Nanobody mutations at a helical site on a SLATT domain protein

A tryptophan, flanked by a methionine and a run of charged side chains, marked the helical site examined here. The target was a SLATT domain-containing protein from an unclassified Streptomyces, and the binder was a nanobody, numbered sequentially along its chain. All structures and binding effects were computed, and none was tested experimentally.

Target: MDAAVAGLLGAGIGVVGTLSTAFVTGHLAGRNQYKQWQYENRRAAYSELIGKINDLYHLAVAVTDAATGVGLYPVPDDTAVLVDEMQQATRAVRSALPAVMMVGADEVSQLSRAIHQNLPGATSDVALSLRFSEPDMTPELRDTLMREILGGRQMLFNWSKDLVEVTRRDLRTGAPIEGPPNPVRLPGR

Starting binder: QVQLQESGGGLVQPGGSLRLSCAASGRTFGPYGMGWFRQAPGKGREFVASINWPGSDTDYTDSVKGRFTISRDNAKNTMYLQMNNLKPEDTATYYCARQRPYYDSRSEEDYDHWGQGTQVTVSS

Initially, binder P31 in CDR1 lay against that tryptophan, target W159. In CDR2, W53 rested on target E107, Q110 and L111, and P54 on D162, E165 and V166. P101 in CDR3 sat beside target M155.

Round 1 tested F29R+Y102F. Binder F29 in CDR1 had no stable target contact, and Y102 in CDR3 grazed target R147 and Q154. With the pair, predicted affinity fell sharply. No reliable pose emerged, and neither mutation could be singled out as the cause.

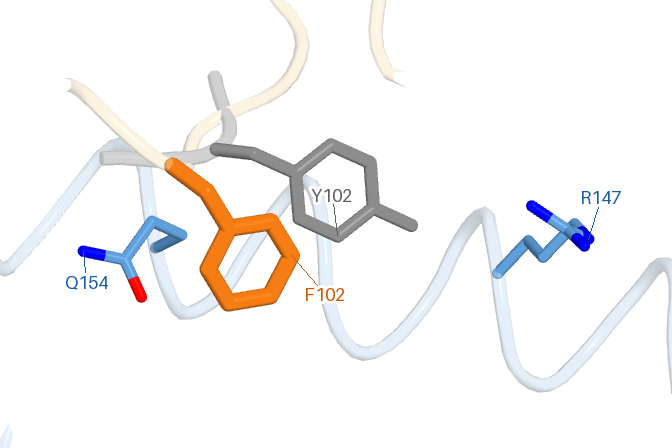
Y102F near target R147 and Q154, with the old side chain gray, the new one orange and target residues blue. Each close-up shows one of several predicted models, with close polar atoms joined by dashes; the text follows the consensus of the predictions, so the two can differ.

Round 2 made G30V+P31V in CDR1, where G30 brushed target A114 and P31 lay against A114 and W159. For predicted binding, the combination was strongly detrimental. The binder could not be placed with confidence, perhaps because adjacent branched side chains crowded the loop.

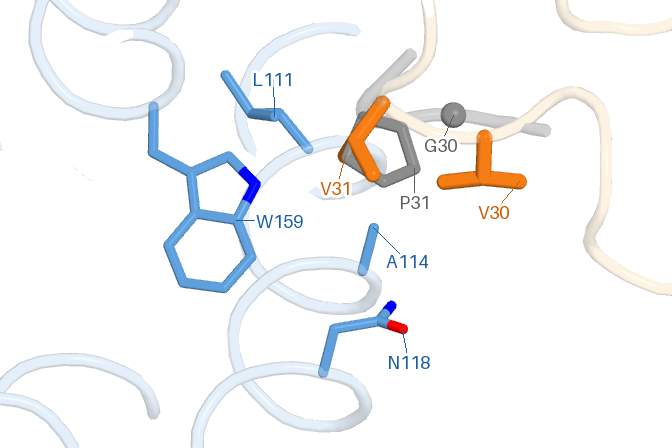
G30V+P31V near target L111, A114, N118 and W159.

Round 3 combined S56R+P101M. Binder S56 in CDR2 rested on target E165, while P101 contacted G151, Q154 and M155 and made a backbone hydrogen bond to N158. The variant was predicted to bind more loosely than the running best. Its pose was uncertain, leaving the contribution of each mutation unresolved.

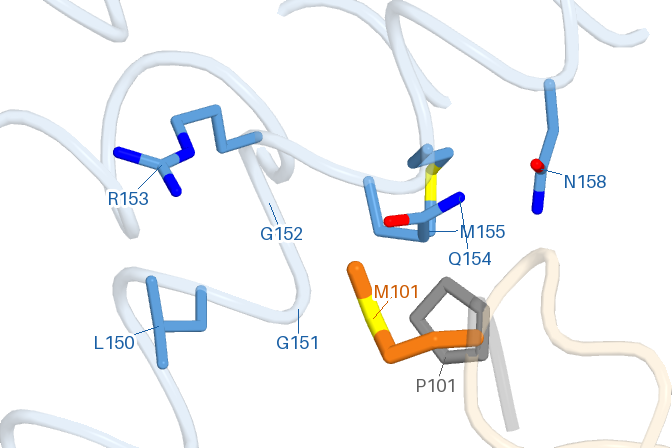
P101M near target G151, Q154, M155 and N158.

Round 4 took S56R alone, replacing the serine beside target E165. Compared with the running best, this binder showed a large loss of predicted affinity, again without a dependable pose. Arginine can pair with glutamate, but its bulk and the nearby target R168 and R169 may have outweighed that attraction.

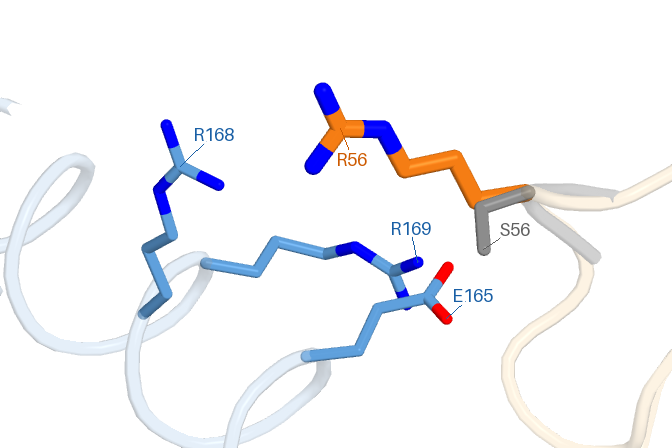
S56R near target E165, R168 and R169.

Round 5 introduced Y102Q at the CDR3 tyrosine that skimmed target R147 and Q154. The mutation favored binding in the model and was carried forward. Glutamine kept only a light touch on Q154, so no new contact explained the gain. A smaller polar residue may have suited this edge of the interface.

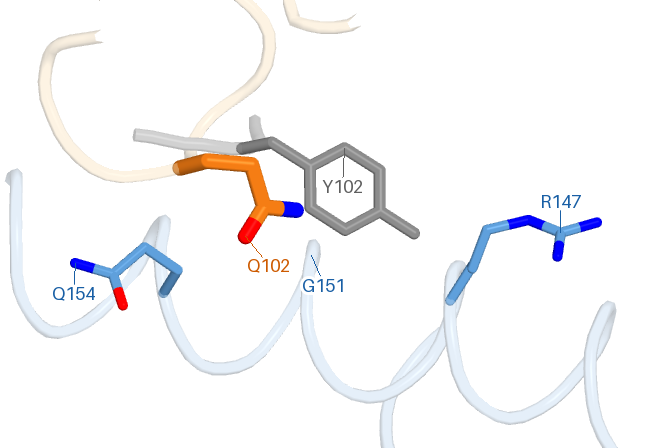
Y102Q near target R147, G151 and Q154.

Round 6 tested S56P, at a serine now only lightly touching target E165. With proline there, predicted affinity dropped steeply, and no convincing pose was found. Proline restricts the backbone and has no hydrogen bond donor, either of which could have disturbed CDR2.

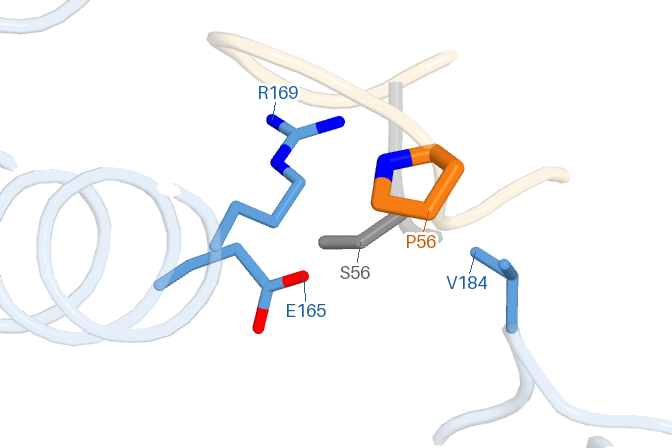
S56P near target E165, R169 and V184.

Round 7 paired P31H+P54N. Binder P31 contacted target A114 and W159, and P54 lay on D162 and E165 with its backbone hydrogen-bonded to R169. As far as modeled binding went, the pair was highly detrimental. The pose was unresolved, possibly because compact rings gave way to polar side chains in both loops.

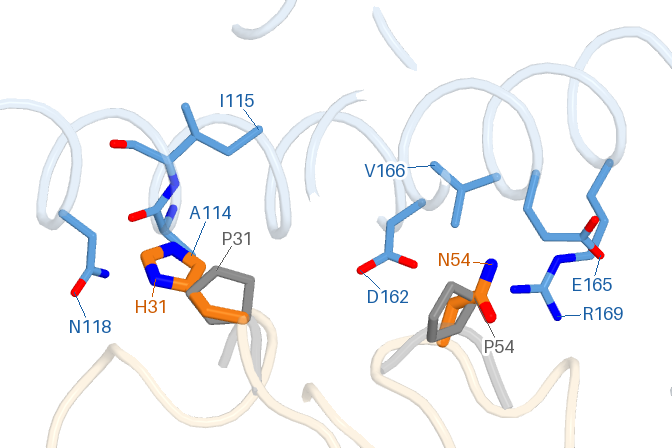
P31H+P54N near target A114, N118, D162, E165 and R169.

Round 8 made R27T+P31G in CDR1. R27 had no lasting target contact, while P31 still sat on target A114 and W159. This variant was predicted to bind much more tightly than the running best, and it took that place. T27 made no steady contact either, and G31 grazed target Q110, L111 and A114.

The pose also shifted. Binder Y32 left target M155 to lie on A114 and hydrogen-bond to Q117, and binder D57 formed a salt bridge with K161. Binder N74 lost its backbone hydrogen bond to Q110, and P101 left G151. Glycine may have let the loop settle differently, although its effect was not separated from that of R27T.

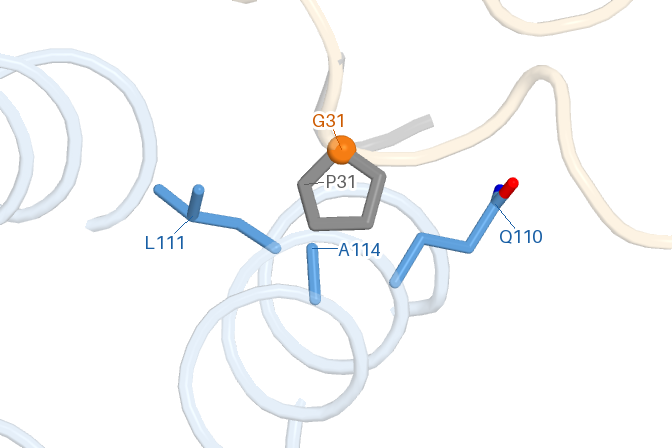
P31G near target Q110, L111 and A114.

Round 9 introduced Y32D. In the running best, this CDR1 tyrosine covered target A114 and hydrogen-bonded to Q117 and N118. The mutant showed a large loss of computed affinity. Aspartate held no stable contact, the pose moved, and binder P101 came away from N118. The short, charged side chain apparently could replace neither the ring's surface nor the hydroxyl's reach.

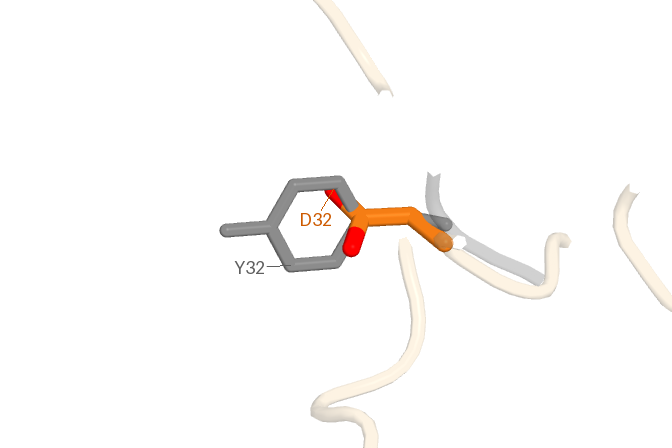
Close-up of binder mutation Y32D.

Round 10 tested G30K+Y32D, changing a glycine that brushed target Q110 and A114 along with the tyrosine that engaged A114, Q117 and N118. The pair strongly disfavored predicted binding. In a shifted pose, K30 lay on target N118 and made a backbone hydrogen bond to W159, while D32 remained unengaged. Binder N74 lost a hydrogen bond to E107, and P101 left N118. The lysine's contacts evidently did not make up for the missing tyrosine.

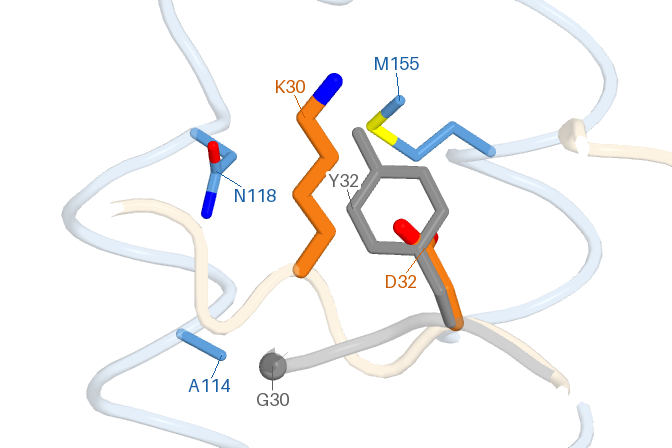
G30K+Y32D near target A114, N118 and M155.

Round 11 made P54E in CDR2, where proline rested on target D162, E165 and V166 and its backbone bonded to R169. With glutamate, predicted affinity fell markedly and no trustworthy pose remained. Repulsion from D162 and E165 was a plausible cause, as was loss of the ring, which the P54N variant had also lacked.

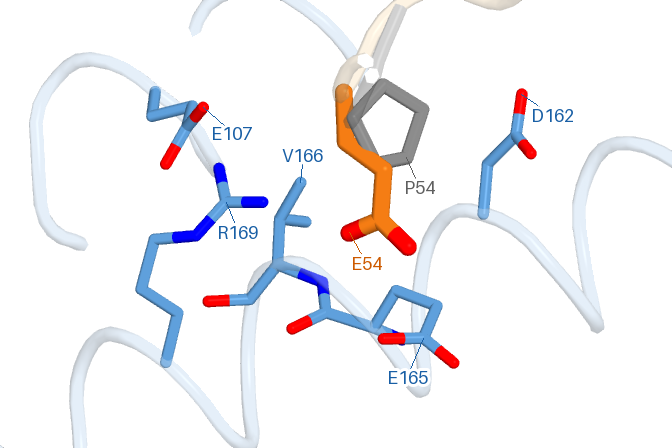
P54E near target E107, D162, E165, V166 and R169.

Round 12 placed G30S at the CDR1 glycine bordering target Q110 and A114. For modeled binding, the mutation was essentially neutral, and it was not kept. Serine settled against Q110, suggesting room for a small side chain but little benefit from one.

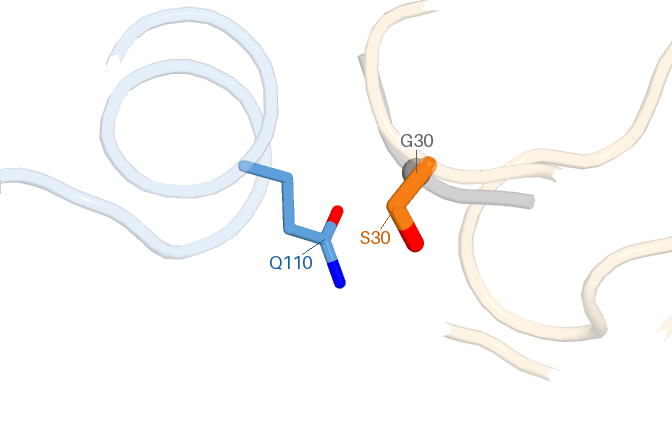
G30S near target Q110.

Round 13 tested N52K, at a CDR2 asparagine hydrogen-bonded to target D162. The variant was expected to be a far looser binder than the running best. Despite its complementary charge, lysine found no steady partner. Binder P54 lost its contacts with D162 and R169, and D57 lost its salt bridge with K161. The longer side chain likely disrupted the fit of the loop.

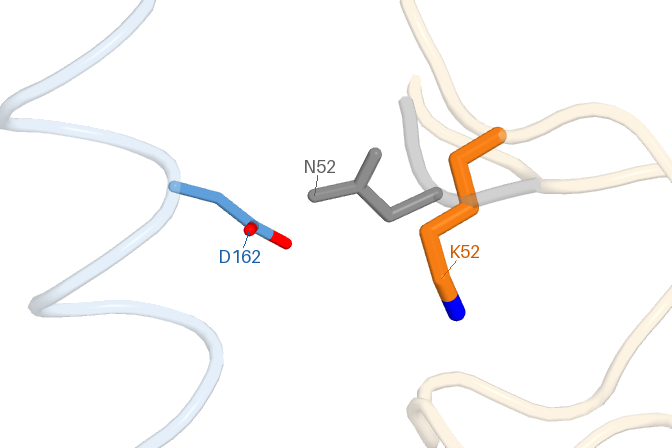
N52K near target D162.

Round 14 introduced Y103K in CDR3, where tyrosine made only glancing contact with target Q154 and N158. This binder showed a gain in predicted affinity and became the running best. Lysine formed a salt bridge with target E148, so the gain probably came from trading a marginal aromatic contact for a charge pair within reach.

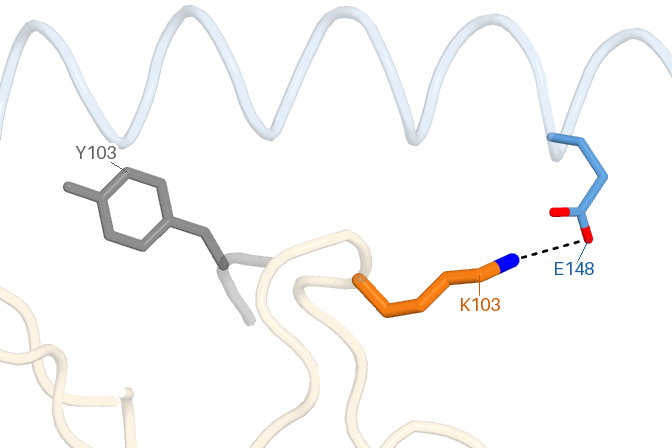
Y103K near target E148.

Round 15 made G30I at the glycine lightly touching target Q110 and A114. The mutation heavily disfavored binding in the model. Isoleucine rested on Q110, and binder S56 stayed against E165 but lost its hydrogen bond to it. Since serine had been tolerated at position 30, bulk or branching was the likely problem, though the contacts alone scarcely explained so large a loss.

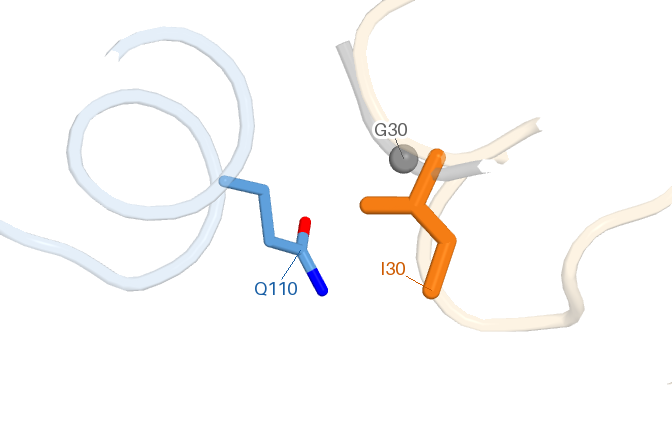
G30I near target Q110.

Round 16 tested S56T, at the CDR2 serine hydrogen-bonded to target E165. With threonine, predicted affinity stayed about where it was, and serine was retained. T56 lay against E165 without the hydrogen bond. Taken with the arginine and proline variants, this suggested that a small side chain and an unrestricted backbone mattered more than the bond itself.

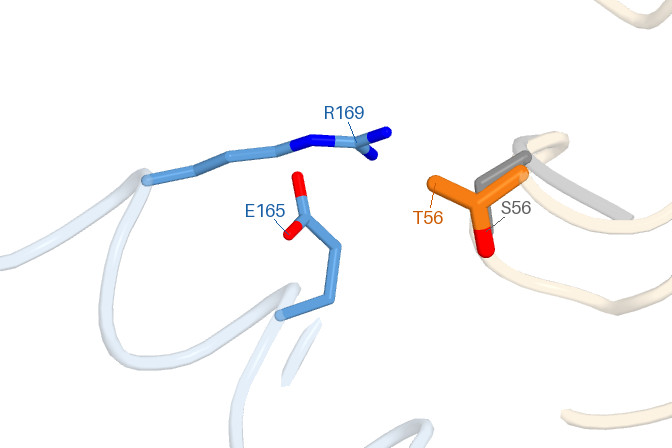
S56T near target E165 and R169.

The best design overall carried R27T+P31G+Y102Q+Y103K. It had a confidently modeled interface and was predicted to bind far better than the starting nanobody.

Final binder: QVQLQESGGGLVQPGGSLRLSCAASGTTFGGYGMGWFRQAPGKGREFVASINWPGSDTDYTDSVKGRFTISRDNAKNTMYLQMNNLKPEDTATYYCARQRPQKDSRSEEDYDHWGQGTQVTVSS

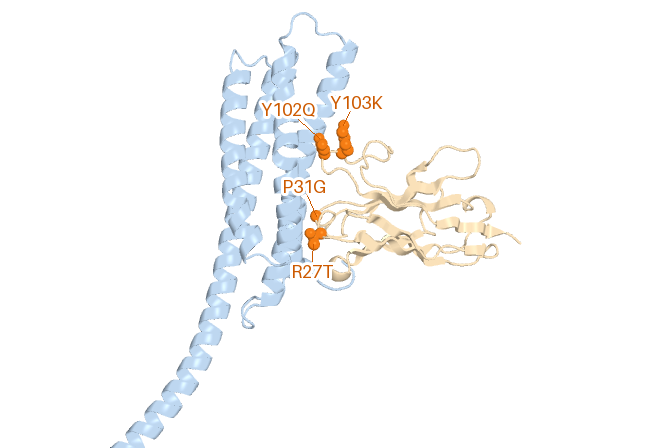
The final complex, with the target pale blue, the binder pale orange and side chains that differ from the start as orange spheres.

The predictions favored a binder with tyrosine at position 32, covering target A114 and reaching Q117 and N118. In CDR2, they favored a short hydrogen-bonding residue at 52 facing target D162, proline at 54 against D162, E165 and V166, and serine or threonine at 56 beside E165. Binder W53 on target E107, Q110 and L111, D57 paired with K161, and framework N74 bonded to E107 also carried the interface, but were never varied. In CDR3, the preferred arrangement placed P101 on target N118, M155 and W159, glutamine at 102 against M155, and lysine at 103 opposite E148. Binder position 30 suited glycine or serine, and glycine at 31 was favored in combination with T27.

The models argued against aspartate at binder position 32, glutamate at 54, proline at 56 and a bulky branched residue at 30. They also disfavored long positive side chains at 52 and 56, even beside target acids. An added charge improved predicted binding only where it reached a partner without disturbing the established contacts.